# Reshaping an antibody against a DUF2442 protein

The starting design is an antibody Fv, paired heavy and light variable domains, with no reliably predicted position on its target, a bacterial DUF2442 domain-containing protein. Nothing was measured: all structures and effects on binding are a model's predictions.

Target: MNPRVKAVTPRDDYKLEITFTNGEVGLFDCSDLLSFGVFKEFQDIDYFKQARVENGTVVWPHEQDICPDTLYEDSQKIASPGHAERGSASDGQKARQRR

Starting design: VH: QITLKESGPTLVKPTQTLTLTCTFSGFSLSTGISLNSWIRQPPGKALEWLASIHSRDIKLYNPSLKSRLTVTKDTSKNQVVLTMTNMDPVDTATYYCARLEPDDKEYWGQGTLVTVSS VL: DIQMTQSPSSLSTSVGDRVTITCRASQDVRFILAWYQQKPGKAPKLLIYDASKLQSGVASRFSGSGSGTDFTFTISSLQPEDVATYFCQQEFAVPYTFGQGTKLEIK

This is the structural model for those sequences.
């Protein structure tokens, strides 16, 4: 079973910054959900930013939620806070495409 | 031209499991952003939404039927599949698949009548 | 569940007449409301989305208005090909729900 959501910070670009129970931080992009059904309400950015954690997942006031397995599997894992990653490329690695 | 076609049995006995397949032509299900849905209509009655599957594999189910429904997609066969368990005569209906795209383009199959009787 | 109640349930009127059908949601659905046309033996056809936006390829005599709980669908001048059943649908909350339909006939 994938880790659950511990914390969420909704961003102005329709992304969720998610801290999982295993300590990983992921970035989940909601922008391709906005055209459909229950997620159309996210087009109001002030509403989207009301995302909160409930029972290990992300929910909104009108009961939209996203499966926590989807949140974990589809989020882009990002660097830990304080990680100083300035890209001098090492031999055998193409770090520039990453940052 | 995107087309959708429902296929599966037209006669089902009570308690059996129904499997319906929606086959897409004119595009690849593995690309793009979409919401693909199953909707049914009992004879002479209102439409009832059953389930939807987003191209990112997010699934939505009618809560009154959720324990009986499974929606999946098979991108290699360009198909969306609905499974409904424990069929009953009240489930007799025309079953439609539909596809919604972000530019508000909407496509429906022609529907398939499923009769549930002994 | 959000119930969608249409009025009237049936309507018989003359070619050229203005037709008005209303749809009331039991809860606020914002603007996320569609209108469909369905002819016998055919799949529904989307006419209006987001309460008021005309679907591509749909005649301009069809229109929609409203938000929240009260919505109106209008045919400005009824044509013979408009004989059908008309449904509203909300997609604001799961389960997505449809109105019971309004059967439109020409007398």
């Amino acid at each position: 079973m994938n880790p659950r959501v511990k914390a969420v910070t909704p961003r102005d670009d329709y992304k969720l910054e998610i801290t999982f129970t295993n300590g990983e931080v992921g970035l989940f992009d909601c922008s391709d959900l906005l055209s459909f059904g229950v997620f159309k309400e996210f087009q109001d950015i002030d509403y989207f930013k009301q995302a909160r954690v409930e029972n290990g997942t992300v929910v909104w006031p009108h009961e939209q939620d996203i499966c926590p397995d989807t949140l974990y599997e589809d989020s882009q894992k990002i660097a830990s806070p304080g990680h100083a990653e300035r890209g001098s490329a090492s031999d055998g690695q193409k770090a520039r495409q990453r940052r | 031209q995107i087309t959708l076609k429902e296929s599966g049995p037209t006669l089902v006995k009570p308690t059996q499991t129904l499997t319906l397949t929606c086959t897409f032509s004119g595009f690849s299900l593995s690309t793009g952003i979409s919401l693909n849905s199953w909707i049914r209509q009992p004879p002479g009655k209102a439409l009832e939404w059953l389930a939807s599957i987003h191209s990112r594999d997010i699934k939505l189910y009618n809560p009154s039927l959720k324990s009986r429904l499974t929606v999946t997609k098979d991108t290699s066969k360009n198909q969306v599949v609905l499974t409904m368990t424990n069929m009953d005569p009240v489930d007799t209906a025309t079953y439609y698949c539909a596809r919604l795209e972000p530019d508000d383009k909407e496509y429906w199959g022609q529907g398939t009548l499923v009769t549930v009787s002994s | 569940d959000i119930q969608m109640t249409q009025s009237p349930s049936s309507l018989s009127t003359s070619v050229g007449d203005r037709v008005t059908i209303t749809c009331r949601a039991s809860q606020d659905v914002r603007f996320i409301l569609a209108w469909y046309q369905q002819k016998p033996g055919k799949a529904p056809k989307l006419l209006i989305y987001d309460a008021s936006k005309l679907q591509s390829g749909v005649a301009s005599r069809f229109s929609g208005s409203g938000s929240g709980t009260d919505f109106t669908f209008t045919i400005s001048s009824l044509q013979p090909e408009d004989v059908a059943t008309y449904f509203c649908q909300q997609e604001f909350a799961v389960p997505y729900t449809f109105g019971q339909g309004t059967k439109l006939e020409i007398k």

Residues are numbered sequentially along each chain, not by an antibody scheme.

## Mutant 1

Q: Neither heavy Asp104 (CDR-H3) nor light Arg30 (CDR-L1) has assignable contacts. What does heavy Asp104Tyr/light Arg30Gly do?

A: It is predicted to bind better and becomes the running best. The tyrosine hydrogen-bonds to the target's Ser35 backbone and Lys40, also resting against that lysine. The glycine has no stable partner, but neither change can be credited alone.

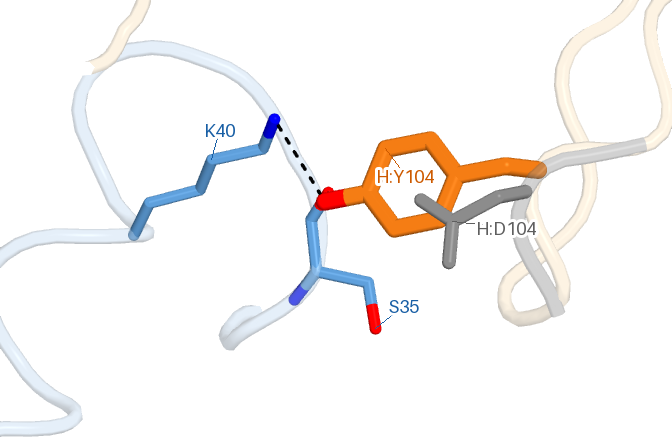
Heavy Asp104Tyr with target Ser35 and Lys40, showing the old side chain in gray, the new in orange and the target in blue. Each close-up shows one of several predicted models, with close polar atoms joined by dashes; only those that persist from model to model count as bonds in the text.

## Mutant 2

Q: Heavy Pro102 (CDR-H3) lies against target Phe36. How does Pro102Lys fare?

A: Predicted binding is about the same, so proline stays. Lysine only grazes target Asp32, Ser35 and Phe36, suggesting that close packing here is dispensable.

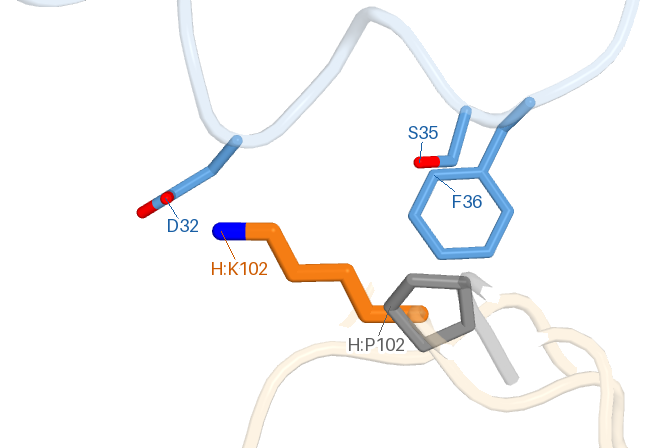
Heavy Pro102Lys with target Asp32, Ser35 and Phe36.

## Mutant 3

Q: Light Asp50 (CDR-L2) forms a salt bridge with target Lys40. What follows from Asp50Tyr?

A: A large predicted loss follows, and the antibody's placement becomes uncertain. Tyrosine adds bulk and removes the negative charge, probably leaving the lysine poorly compensated.

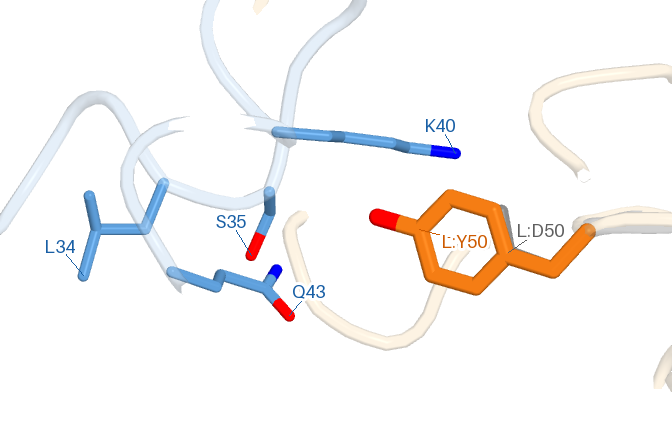
Light Asp50Tyr, overlaid on the earlier pose, with target Leu34, Ser35, Lys40 and Gln43.

## Mutant 4

Q: Light Ile32 (CDR-L1) also touches target Lys40. What about Ile32Glu?

A: The mutant is predicted to bind worse, with no dependable pose. Glutamate could pair with lysine's charged tip, but this position may instead need to cover its hydrocarbon stem.

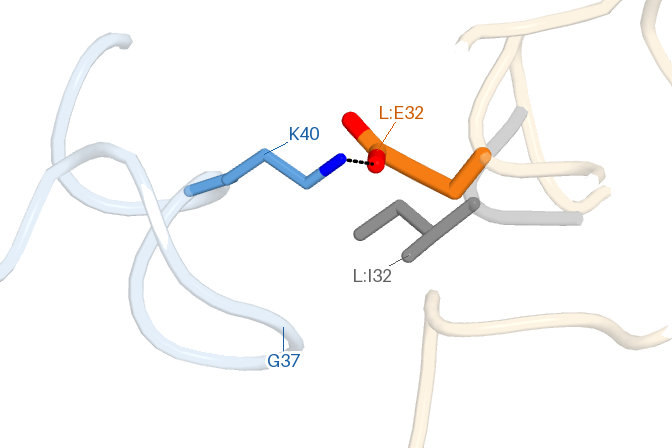
Light Ile32Glu with target Gly37 and Lys40.

## Mutant 5

Q: Heavy Asp57 (CDR-H2) brushes target Thr70, and heavy Leu100 (CDR-H3) meets target Phe36. How does Asp57Glu/Leu100Phe compare?

A: The pair is computed to be strongly unfavorable. No clear binding arrangement emerges. The new ring might crowd target Phe36, though the longer acid could also contribute.

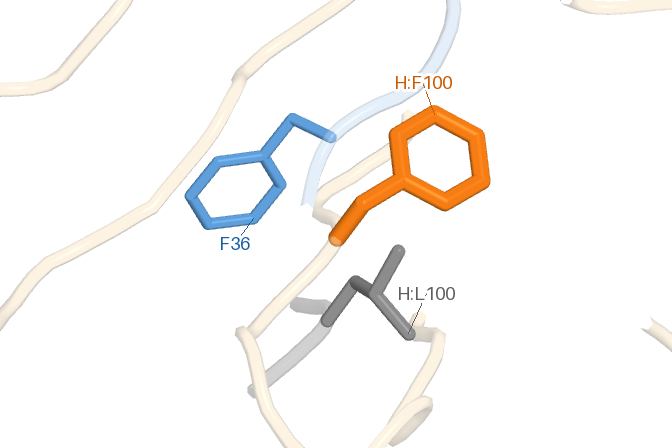
Heavy Leu100Phe with target Phe36.

## Mutant 6

Q: Heavy Ser34 (CDR-H1) just reaches target Phe36. Light Glu91 (CDR-L3) lies against target Gly37 and shares a backbone-to-backbone hydrogen bond with target Val38. What does heavy Ser34Leu/light Glu91Tyr do?

A: It is predicted to bind far worse and cannot be placed reliably. Both side chains grow, so either may obstruct the close approach to this target loop.

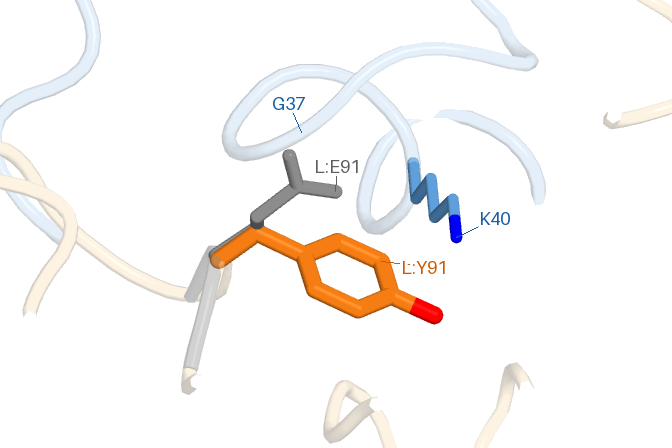
Light Glu91Tyr, overlaid on the earlier pose, with target Gly37 and Lys40.

## Mutant 7

Q: Heavy Arg56 (CDR-H2) forms salt bridges with target Asp32 and Asp74 and hydrogen-bonds to the target's Asp29 backbone. What happens with Arg56Phe?

A: The predicted loss is large, and the pose is unresolved. Phenylalanine's side chain has neither a charge nor a hydrogen-bond donor, which likely makes it a poor partner for this acidic patch.

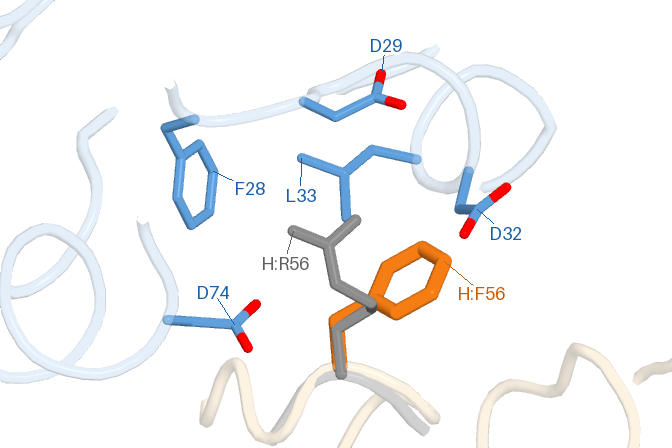
Heavy Arg56Phe, overlaid on the earlier pose, with target residues including Asp29, Asp32 and Asp74.

## Mutant 8

Q: Heavy Pro102 touches target Phe36, while light Glu91 meets target Gly37 and Val38. How does heavy Pro102Ile/light Glu91Leu fare?

A: It is computed to be unfavorable, with no trustworthy contacts to inspect. Leucine can still make backbone hydrogen bonds, so altered loop shape or side-chain fit, at either site, is a possible cause.

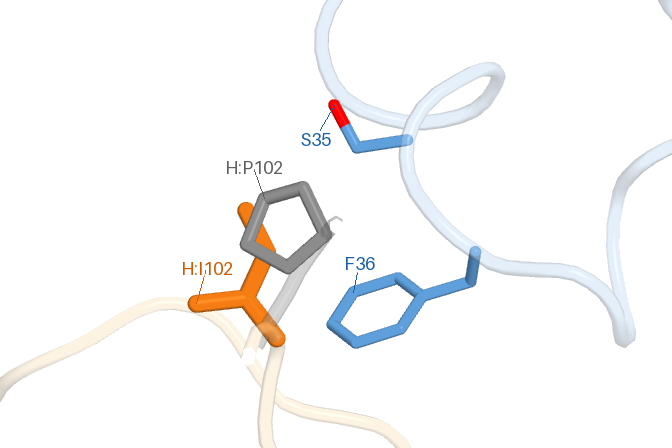
Heavy Pro102Ile with target Ser35 and Phe36.

## Mutant 9

Q: Light Asp50 pairs with target Lys40, and light Phe92 (CDR-L3) rests on target Glu41. What comes of Asp50Lys/Phe92Met?

A: The mutant is predicted to bind much worse and lacks a settled pose. Repulsion between the lysines is plausible and agrees with mutant 3, but methionine's share is unknown.

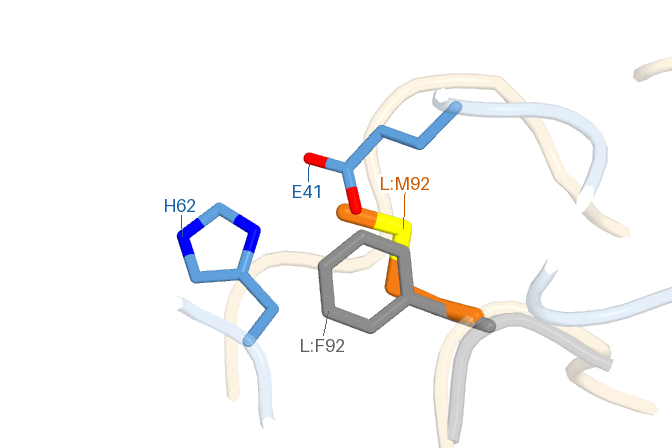
Light Phe92Met, overlaid on the earlier pose, with target Glu41 and His62.

## Mutant 10

Q: Light Val94 (CDR-L3) sits against target Val38. What does Val94Leu do?

A: It brings a predicted gain and replaces mutant 1 as the running best. Leucine touches the same valine, and its longer reach may make that hydrophobic contact snugger.

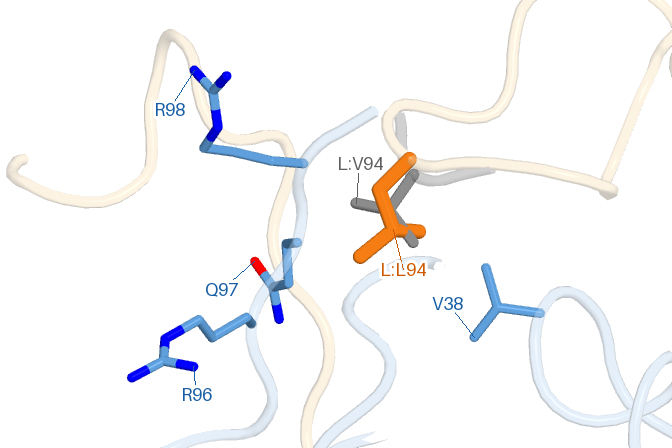
Light Val94Leu with target Val38, Arg96, Gln97 and Arg98.

## Mutant 11

Q: Heavy Arg56 retains its bonds to target Asp29, Asp32 and Asp74, and now also leans on target Phe28 and Asp32. What about Arg56Tyr?

A: This is computed to be strongly unfavorable, leaving the pose uncertain. A hydroxyl can donate a hydrogen bond, yet both aromatic replacements fare badly, pointing to arginine's charge and flexible reach.

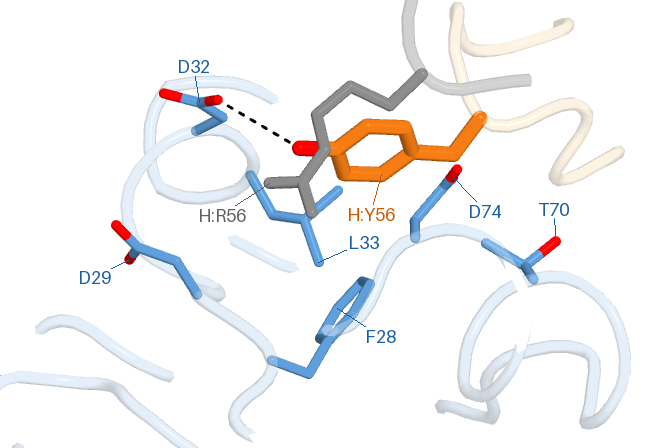
Heavy Arg56Tyr with target residues including Phe28, Asp29, Asp32 and Asp74.

## Mutant 12

Q: Light Phe31 (CDR-L1) has no consistent contact with the target. How does Phe31Leu compare?

A: It is computed to be roughly neutral and is not kept. Leucine finds no lasting partner either, so the interface probably has little to gain or lose.

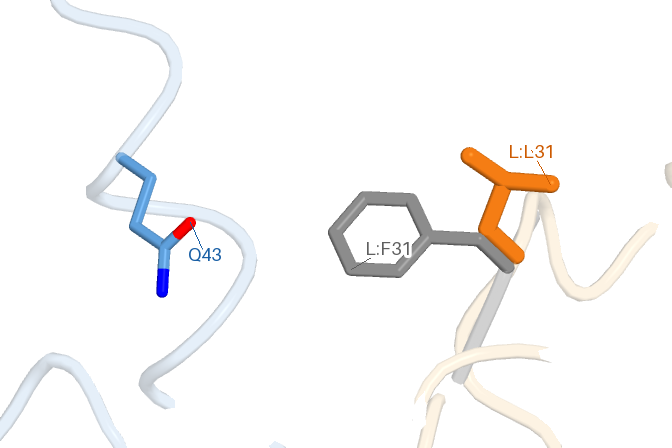
Light Phe31Leu with target Gln43.

## Mutant 13

Q: Heavy Tyr61 (CDR-H2) skims target Gln97. What follows from Tyr61Phe?

A: Predicted binding hardly moves, and tyrosine stays. Phenylalanine makes no persistent contact, suggesting that the hydroxyl and the glancing touch contribute little.

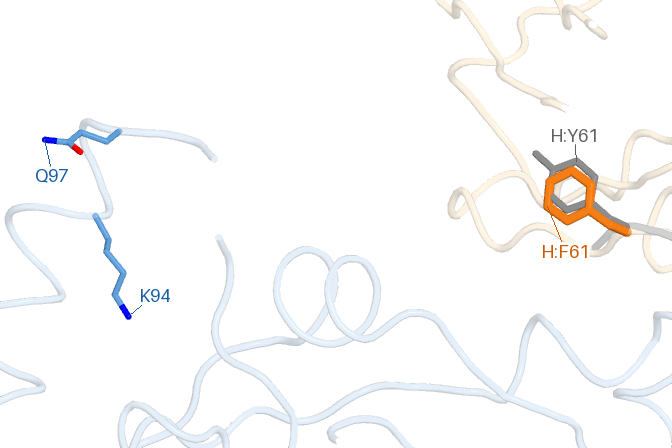
Heavy Tyr61Phe with target Lys94 and Gln97.

## Mutant 14

Q: Heavy Leu100 lies against target Phe36. What does Leu100Lys do?

A: There is no clear predicted gain or loss, so the running best stands. Lysine still meets the ring, presumably through its hydrocarbon stem. Heavy Tyr104 loses its hydrogen bonds to target Ser35 and Lys40 without evident net cost.

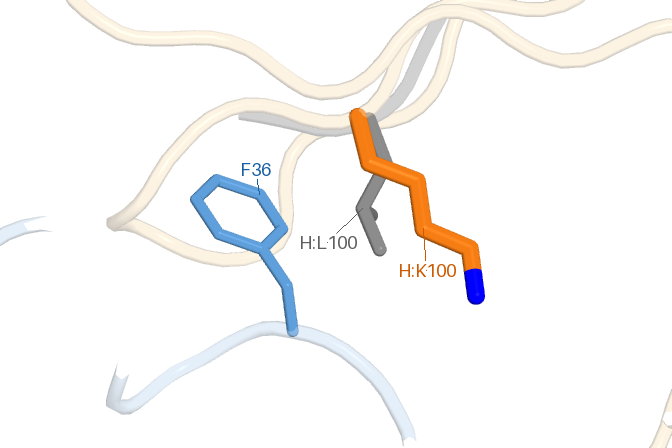
Heavy Leu100Lys with target Phe36.

## Mutant 15

Q: Light Phe31 still has no regular partner on the target. How does Phe31Trp fare?

A: It is predicted to bind better and is carried forward. Tryptophan rests against target Lys40, its larger ring system apparently spanning a gap that phenylalanine and leucine cannot. The pose also shifts and heavy Tyr104 loses its hydrogen bonds to target Ser35 and Lys40, so the effect may not be purely local.

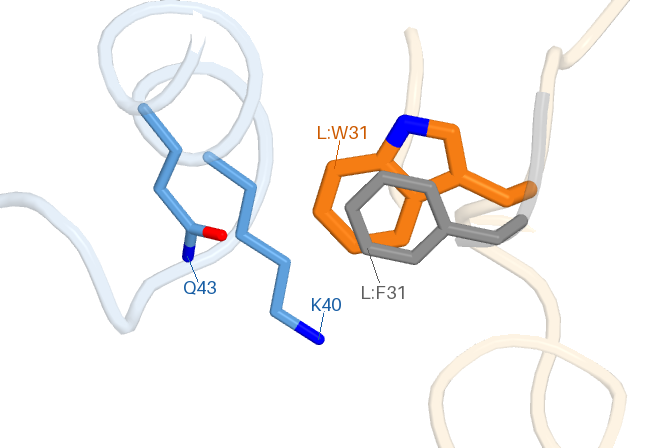
Light Phe31Trp with target Lys40 and Gln43.

## Mutant 16

Q: Heavy Asp57 now makes no sustained target contact. What happens with Asp57Asn?

A: The mutant is predicted to bind about as well, and aspartate is retained. The antibody shifts and asparagine brushes target Thr70, but the negative charge here seems unimportant.

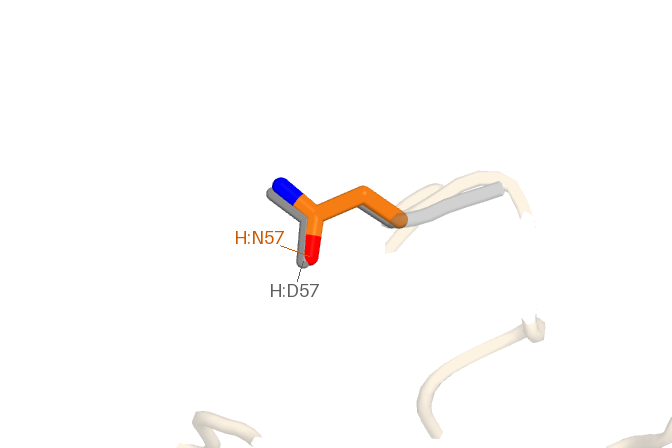
Heavy Asp57Asn, with the old binder overlaid on the new pose and no target residue near enough to draw.

## Mutant 17

Q: Heavy Leu35 (CDR-H1) touches target Phe36. What comes of Leu35Met?

A: The change is computed to be favorable and joins the running best. Methionine reaches both target Phe36 and Phe39, perhaps because its unbranched chain adapts to the rings. As the pose shifts, heavy Leu60 meets target Val38. Heavy Tyr104 regains its hydrogen bond to the target's Ser35 backbone, while the backbone of heavy Pro102 loses one to that serine.

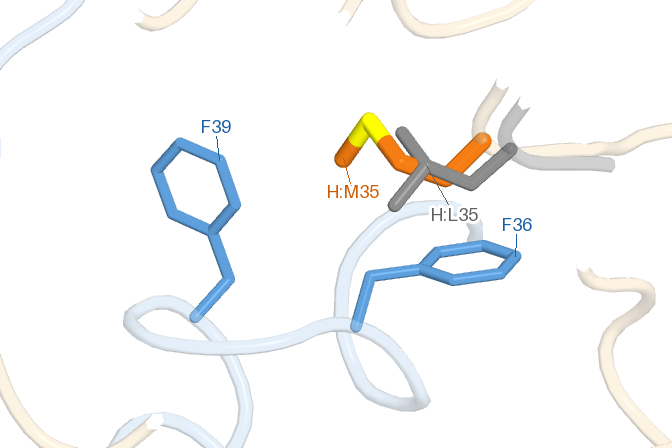
Heavy Leu35Met with target Phe36 and Phe39.

## Mutant 18

Q: Heavy Tyr104 hydrogen-bonds to target Ser35 and Lys40 and leans on the lysine. Light Tyr96 (CDR-L3) covers target Gly37 and Val38 and hydrogen-bonds to the latter's backbone. What does heavy Tyr104Phe/light Tyr96Arg do?

A: The result is a predicted loss. Phenylalanine only grazes target Ser35, and arginine holds no stable contact. The missing hydroxyl, the lost light-chain packing and bond, or both could be responsible.

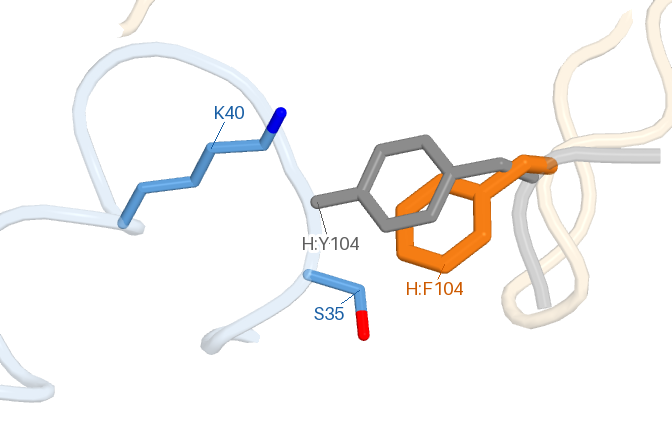
Heavy Tyr104Phe with target Ser35 and Lys40.

## What the target wants

The overall best is mutant 17, carrying heavy Leu35Met/Asp104Tyr and light Arg30Gly/Phe31Trp/Val94Leu. It is predicted to bind far better than the start, with a confidently modelled interface.

Final design: VH: QITLKESGPTLVKPTQTLTLTCTFSGFSLSTGISMNSWIRQPPGKALEWLASIHSRDIKLYNPSLKSRLTVTKDTSKNQVVLTMTNMDPVDTATYYCARLEPDYKEYWGQGTLVTVSS VL: DIQMTQSPSSLSTSVGDRVTITCRASQDVGWILAWYQQKPGKAPKLLIYDASKLQSGVASRFSGSGSGTDFTFTISSLQPEDVATYFCQQEFALPYTFGQGTKLEIK

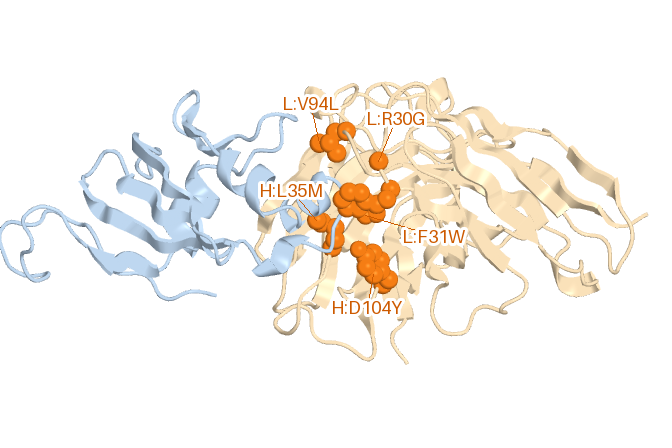
The final complex, with the target pale blue, the binder pale orange and side chains that differ from the start as orange spheres.

The predictions favor hydrophobic cover for the target's stretch from Phe36 to Phe39. Heavy Ile33, Met35, His54, Leu100 and Pro102 surround target Phe36, while heavy Met35, Ile58 and Leu60 meet target Phe39. Light Leu94 and Tyr96 cover target Val38, whose backbone bonds to light Glu91 and Tyr96. Methionine at heavy 35 and leucine at light 94 each give a predicted gain alone.

On either side, they favor complementary charges: heavy Arg56 for target Asp32 and Asp74, and light Asp50 for target Lys40. That lysine also appears to suit aromatic and aliphatic neighbors, supplied by light Trp31, light Ile32 and heavy Tyr104.

They disfavor aromatic replacements for either salt-bridging residue, and glutamate at light 32. Extra bulk at heavy 34, heavy 100 or light 91 warrants caution, as does replacing heavy Tyr104 or light Tyr96, although that evidence comes only from paired changes.